Engineer: The target is the CBM21 domain of Rhizopus oryzae glucoamylase 1: ASIPSSASVQLDSYNYDGSTFSGKIYVKNIAYSKKVTVIYADGSDNWNNNGNTIAASYSAPISGSNYEYWTFSASINGIKEFYIKYEVSGKTYYDNNNSANYQVS

The starting antibody Fv, numbered sequentially along each chain, is: VH: QVQLVQSGAEVKKPGASVKVSCKASGYTFTNYVMHWVRQAPGQGLEWMGYIDPKDGEAKYAQNFQDRVTMTRDTSISTAYMELSRLRSDDTAVYYCARIDPDIDSDALEYWGQGTTVTVSS VL: DIVMSQSPSSLSASVGDRVTITCKSSQSLGYSEDGEQHLAWYQQKPGKSPKLLIYWGSTRASGVPDRFSGSGSGTDFTLTISSLQPEDFATYYCQQIYRAPTFGQGTKLEIK

Predicted structure:
């Protein structure tokens, strides 16, 4: 995907090779104290009461914009779908792919 | 209404540690990160790090990374900053500070009264 | 880390004067068309905690008088006090919060 025009958080890309799930996220630099979490459903589409989480980490600024890259990587034995939660300044933003979530084939 | 009340002044020897407390009231302690900033005599302000009281995760300024520990006790709405292996240039006033939730920024609206730490032989 | 340089280090002025204090960052503090600059200004009087004056480069914090204004973008920022009052003699700090926060070294404003 390309840099968002207005979204505070948006997936750029992901990869799953059957064991390692990883990706890059556009995060708007609203404030320094950020928490970005990938929330996923396992291969049986079980969210475990949103306990299936991966913490993303700051990676790099994106030159000429108010966005930055955050990345995640985890060993996951199965994943069917996911969305992204971004917490900053006491507010929460989501990228849930227009309520469809991101489907992992 | 938001108040941040810090522990009293400390005098320490080089090589010791100091633990400063910051008791919060007037808001839900676990909803906002707590920042720590120090100021050496006659000098400017220096950011030390923050702690998220919800889960205890902290981020530290690079030059304090190996000597500072930030903790909290949610049962008494209190944050702590501990600085170890003290040197004379750690003599400073130490502040806790918090954002205003209405300004969507890490600019620091609420400050404790400061805790003077003197490190001398 | 982003380095913040304030100018001047000190100045003397009289009540009623207009003063400006500048702050320069080693990197841009914002790129938004809406002017979101990750720059704050603080006032500090001796023996007191800092007081937030300006955030987002130009937005006054609650309760801050209209004579205080912030301006600038990218790497160059200015705090202006349009008509000094006796209570304005203090030290002023800029702070970037684009990355791990850093402060300017301060500008001491003294009565002439």
């Amino acid at each position: 995907a390309s840099i968002p025009s207005s979204a505070s958080v948006q997936l750029d890309s992901y990869n799953y090779d059957g064991s390692t799930f990883s990706g890059k996220i556009y995060v708007k630099n609203i404030a320094y104290s950020k928490k970005v979490t990938v929330i996923y459903a396992d291969g049986s589409d079980n969210w475990n009461n949103n306990g299936n989480t991966i913490a993303a980490s700051y990676s790099a600024p994106i030159s000429g914009s108010n966005y930055e890259y955050w990345t995640f990587s985890a060993s996951i034995n199965g994943i069917k779908e996911f969305y992204i939660k971004y917490e900053v300044s006491g507010k929460t933003y989501y990228d849930n792919n227009n309520s469809a979530n991101y489907q992992v084939s | 209404q938001v108040q941040l009340v810090q522990s009293g002044a400390e005098v320490k020897k080089p090589g010791a540690s100091v633990k400063v407390s910051c008791k919060a009231s007037g808001y839900t302690f676990t909803n906002y990160v707590m920042h720590w900033v120090r100021q050496a005599p006659g000098q400017g302000l220096e950011w030390m790090g923050y702690i998220d009281p919800k889960d205890g995760e902290a981020k530290y300024a690079q030059n304090f990374q190996d000597r500072v520990t930030m903790t909290r006790d949610t049962s008494i709405s209190t944050a702590y900053m501990e600085l170890s292996r003290l040197r004379s240039d750690d003599t400073a006033v130490y502040y806790c500070a918090r954002i205003d939730p209405d300004i969507d920024s890490d600019a620091l609206e609420y400050w404790g009264q400061g805790t003077t730490v003197t490190v001398s032989s | 880390d982003i380095v913040m340089s304030q100018s001047p280090s000190s100045l003397s002025a009289s009540v009623g004067d207009r003063v400006t204090i500048t702050c320069k960052s080693s990197q841009s503090l914002g790129y938004s068309e809406d002017g979101e600059q990750h720059l704050a200004w603080y006032q500090q009087k001796p023996g007191k905690s800092p007081k937030l004056l300006i955030y987002w480069g130009s937005t006054r914090a609650s309760g801050v008088p209209d004579r205080f204004s912030g301006s600038g973008s990218g790497t160059d920022f200015t705090l202006t006090i349009s008509s000094l009052q006796p209570e304005d003699f203090a030290t002023y700090y800029c702070q970037q919060i684009y990355r791990a926060p850093t402060f300017g070294q301060g500008t001491k404003l003294e009565i002439k």

Analyst: All structures and outcomes here are computed predictions, with no experimental confirmation.

Engineer: The first round is heavy-chain Asp55→Tyr in CDR-H2, where the aspartate forms a salt bridge with target Lys35. Does this variant enhance predicted binding?

Analyst: Yes, it enhances predicted binding and becomes the current lead. The tyrosine lies against target Lys35 and Glu87 and hydrogen-bonds to Glu87. That broader contact probably outweighs losing the bridges from heavy-chain Asp55 and Asp52 to the lysine.

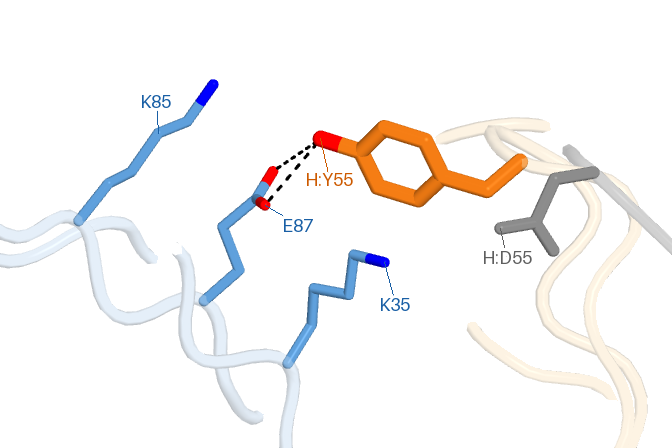
Heavy-chain Asp55→Tyr, with the old side chain gray, the new one orange, and target Lys35, Lys85 and Glu87 blue. These views use one predicted model apiece and draw its polar contacts as dashes; the description keeps to bonds found in a majority of the models.

Engineer: Next come heavy-chain Asn31→Ser in CDR-H1 and Asp104→Tyr in CDR-H3. The asparagine grazes target Gly90; the aspartate contacts target Ile30 and pairs with Lys91. Should this be considered a downgrade?

Analyst: Yes, a predicted downgrade. The serine still grazes target Gly90, while the tyrosine meets and hydrogen-bonds to target Lys91. Losing the charge pair may be the cost, but neither replacement is isolated.

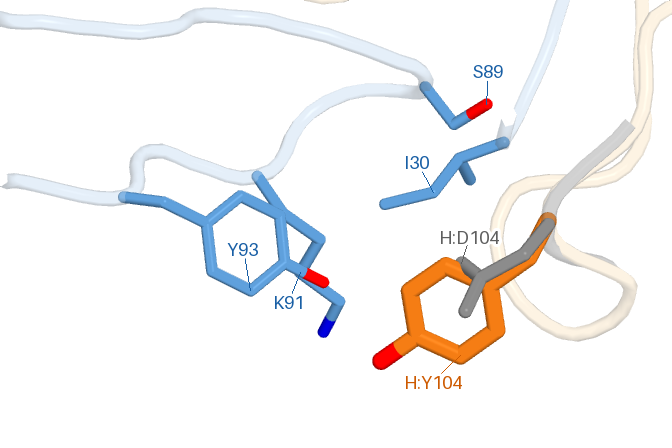
Heavy-chain Asp104→Tyr with target Ile30, Ser89, Lys91 and Tyr93.

Engineer: Now take heavy-chain Ser105→Met in CDR-H3 with light-chain Arg99→Tyr in CDR-L3. The serine skims target Ile30, Ala31 and Ser89. The arginine rests against target Tyr32 and Tyr58 and bridges to Glu68, though near the like-charged Lys34. Is predicted binding worse than the current lead's?

Analyst: Yes, it is predicted to be worse. Methionine adds no firm contact, and the tyrosine only brushes target Tyr32. The arginine's lost packing and salt bridge may matter, though either replacement could contribute.

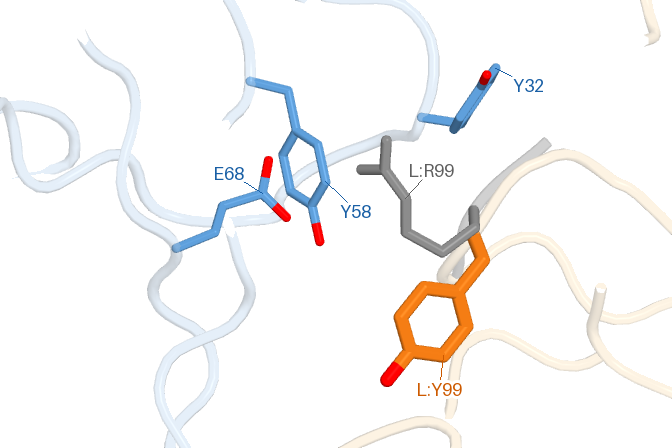
Light-chain Arg99→Tyr with target Tyr32, Tyr58 and Glu68.

Engineer: Does light-chain Arg99→His alone, replacing that same partner of target Glu68, strengthen the modelled hold?

Analyst: No, modelled binding gets weaker. Histidine hardly reaches target Tyr32 and Tyr58 and makes no salt bridge, suggesting that arginine's length and charge are useful here.

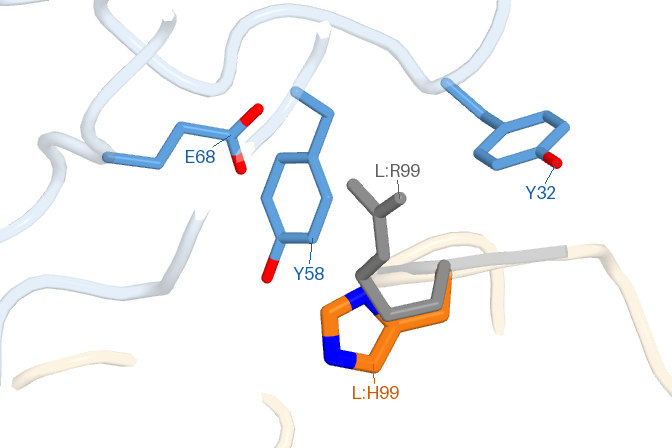
Light-chain Arg99→His with target Tyr32, Tyr58 and Glu68.

Engineer: Heavy-chain Lys59→Ile changes a CDR-H2 residue that just reaches target Tyr32. Is predicted binding enhanced?

Analyst: No, it is predicted to diminish. Isoleucine touches that tyrosine just as faintly, so local contacts don't explain the result. Farther away, light-chain His38 loses its hydrogen bond to the backbone of target Asn29.

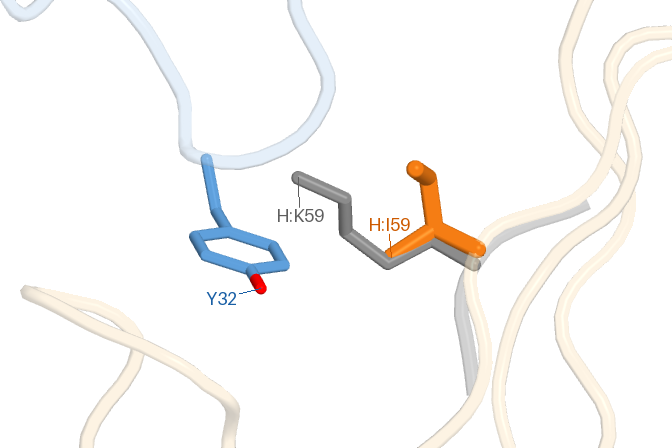
Heavy-chain Lys59→Ile beside target Tyr32.

Engineer: Heavy-chain Ser105→His replaces the serine skimming target Ile30, Ala31 and Ser89. Does it enhance expected binding?

Analyst: No, it reduces expected binding. Histidine only grazes target Ser89. Its heavy-chain neighbours shift contacts: Asp104 loses target Ile30, while Asp106 gains target Ala31 but loses packing against target Tyr32 and a bond to the Ser33 backbone. Extra bulk may unsettle the loop.

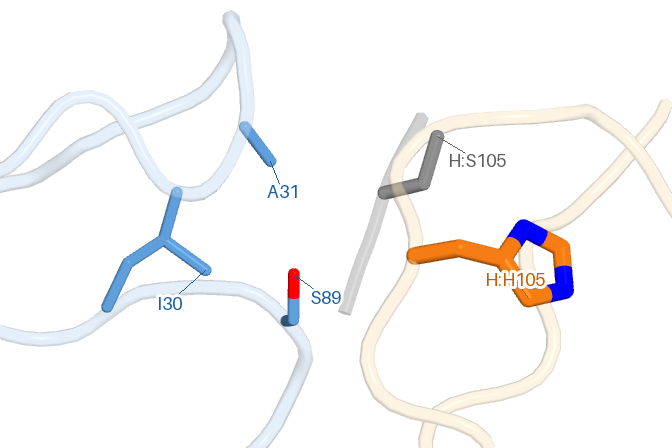
Heavy-chain Ser105→His with target Ile30, Ala31 and Ser89.

Engineer: This round combines heavy-chain Tyr32→Leu in CDR-H1 with heavy-chain Ser105→Gly. The tyrosine leans on target Gly90, and the serine has those same light contacts. Is this a downgrade?

Analyst: No, a predicted upgrade, and both replacements enter the current lead. The glycine backbone hydrogen-bonds to target Ser89 and the backbone of target Ile30, while leucine merely brushes target Ser89 and Gly90. Removing a side chain plausibly lets CDR-H3 settle closer, although the credit cannot be divided between the two.

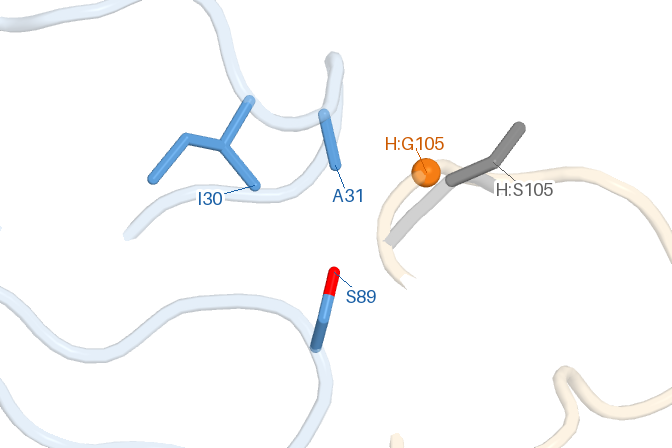
Heavy-chain Ser105→Gly with target Ile30, Ala31 and Ser89.

Engineer: Heavy-chain Tyr55→Asp puts the original residue in place of the ring contacting target Lys35 and Glu87. Is computed binding worse?

Analyst: Yes, it is computed to be worse. Heavy-chain Asp55 and Asp52 regain their bridges to target Lys35, but heavy-chain Glu57 loses its own. Clustered acids seem a poor substitute for a ring that also engages target Glu87.

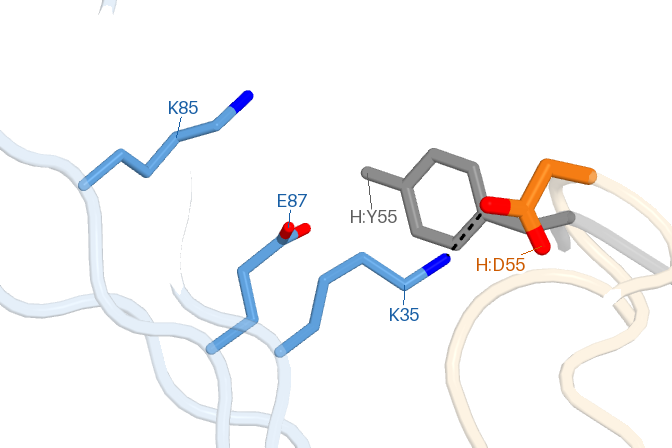
Heavy-chain Tyr55→Asp with target Lys35, Lys85 and Glu87.

Engineer: Heavy-chain Glu57→Asp shortens a CDR-H2 acid paired with target Lys35. Does it strengthen the predicted grip?

Analyst: No, predicted binding weakens, although the salt bridge survives. Heavy-chain Lys54 now approaches the like-charged target Lys85, and light-chain Arg99 leaves target Tyr58. Perhaps the shorter reach forces a less favorable fit.

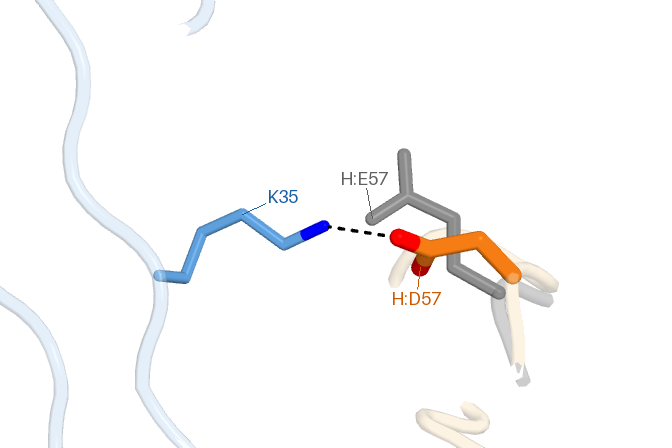
Heavy-chain Glu57→Asp beside target Lys35.

Engineer: Heavy-chain Asp102→Tyr alters a CDR-H3 residue with no lasting target contact. Is modelled binding enhanced?

Analyst: No, modelled binding is essentially unaltered, so the current lead stays. Tyrosine finds no steady partner either, and contact changes elsewhere apparently balance out.

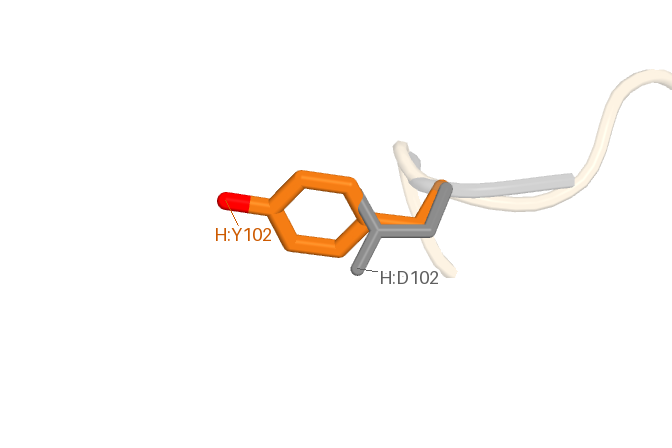
Heavy-chain Asp102→Tyr, with no target residue near enough to draw.

Engineer: Heavy-chain Lys59→Asn changes the lysine grazing target Tyr32. Does this enhance predicted binding?

Analyst: No, the prediction is about the same, and the lysine stays. Asparagine sits against target Tyr32 and hydrogen-bonds to it, but CDR-H3 contacts lost at target Ile30, Tyr32 and Ser89 may offset that.

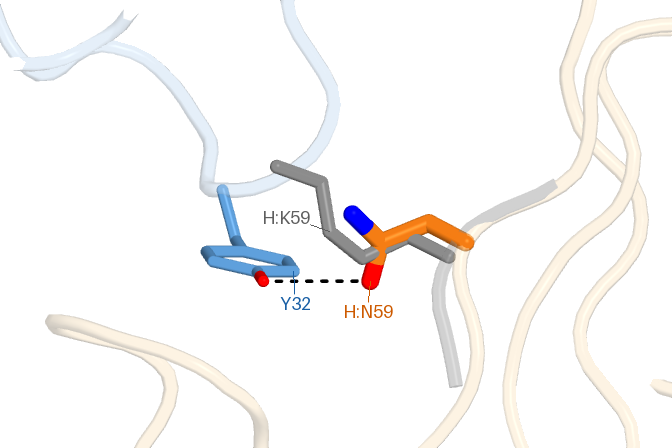
Heavy-chain Lys59→Asn beside target Tyr32.

Engineer: Light-chain Ile97→Tyr changes a CDR-L3 residue in faint contact with target Tyr32. Should we count it a downgrade?

Analyst: No, it is a predicted upgrade and joins the current lead. The contacts don't explain why: the new tyrosine makes no stable target contact, and although heavy-chain Leu32 settles against target Ser89, CDR-H3 loses hydrogen bonds to target Ser33 and Ser89.

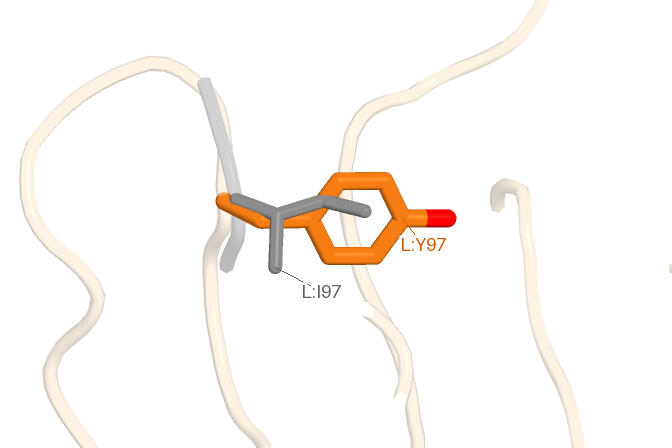
Light-chain Ile97→Tyr, with no target residue near enough to draw.

Engineer: Next, heavy-chain Asp104→Leu comes with light-chain Arg99→Val. The aspartate contacts target Ile30 and Lys91, and the arginine target Tyr32, Tyr58 and Glu68. Is expected binding worse?

Analyst: No, the predictions are comparable, and neither replacement is kept. Leucine nestles against target Ile30, Ser89 and Lys91, heavy-chain Asp102 takes over the bridge to that lysine, and valine only skims target Tyr32. Gains around the leucine may offset the arginine's loss, but the effects aren't separated.

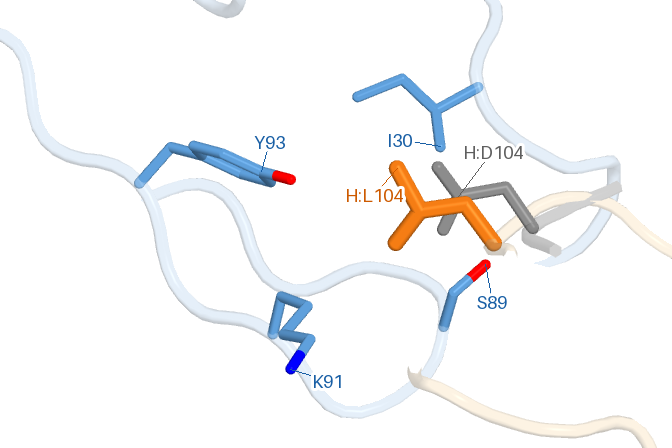
Heavy-chain Asp104→Leu with target Ile30, Ser89, Lys91 and Tyr93.

Engineer: Heavy-chain Tyr55→Asp returns on the current lead, again replacing the ring against target Lys35 and Glu87. Does it strengthen the modelled hold?

Analyst: No, modelled binding gets weaker. Heavy-chain Asp55 and Asp52 again bridge to target Lys35, which apparently cannot repay the ring's packing and hydrogen bond.

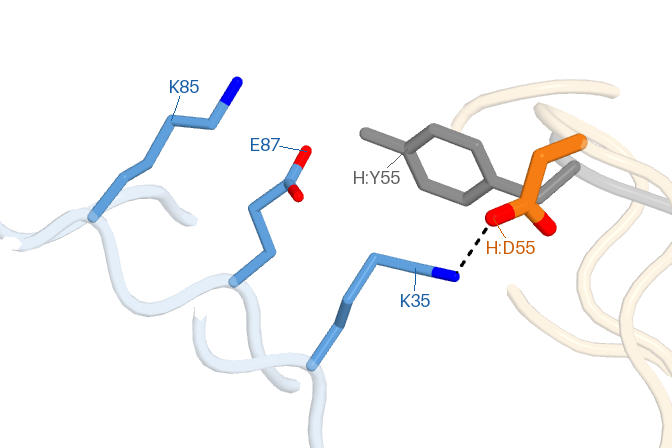
Heavy-chain Tyr55→Asp near target Lys35, Lys85 and Glu87.

Engineer: Which design comes out best overall?

Analyst: The one carrying heavy-chain Tyr32→Leu, Asp55→Tyr and Ser105→Gly with light-chain Ile97→Tyr. It is predicted to bind far better than the start, with a confidently modelled interface: VH: QVQLVQSGAEVKKPGASVKVSCKASGYTFTNLVMHWVRQAPGQGLEWMGYIDPKYGEAKYAQNFQDRVTMTRDTSISTAYMELSRLRSDDTAVYYCARIDPDIDGDALEYWGQGTTVTVSS VL: DIVMSQSPSSLSASVGDRVTITCKSSQSLGYSEDGEQHLAWYQQKPGKSPKLLIYWGSTRASGVPDRFSGSGSGTDFTLTISSLQPEDFATYYCQQYYRAPTFGQGTKLEIK

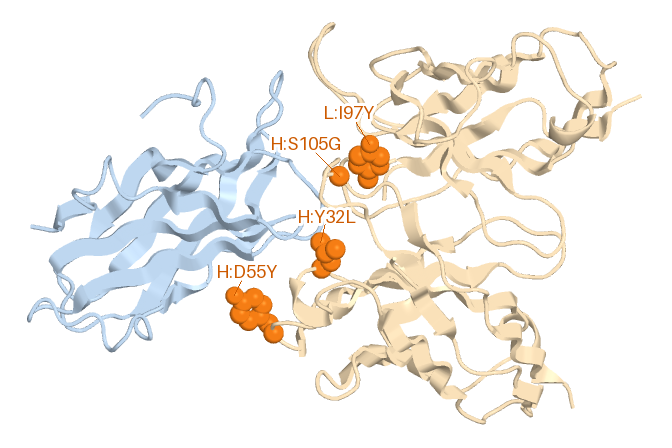
The whole final complex, target pale blue and binder pale orange, with side chains that differ from the start as orange spheres.

Engineer: What does this target want from a binder?

Analyst: The predictions favor surrounding target Tyr32 with heavy-chain Trp47, Tyr50 and Asp106 and light-chain Ala100 and Pro101, though these are never varied. They favor tyrosine at heavy-chain 55 against target Lys35 and Glu87, with a long acid at heavy-chain 57. Glycine at heavy-chain 105, tested with leucine at heavy-chain 32, offers backbone pairing with target Ile30, and tyrosine at light-chain 97 helps for unclear reasons.

Heavy-chain Asp104 and light-chain Arg99 complement target Lys91 and Glu68, although leucine and valine there together do about as well. The predictions argue against aspartate at heavy-chain 55 or 57, isoleucine at heavy-chain 59, bulk at heavy-chain 105, rings at light-chain 99 and, less certainly, tyrosine at heavy-chain 104.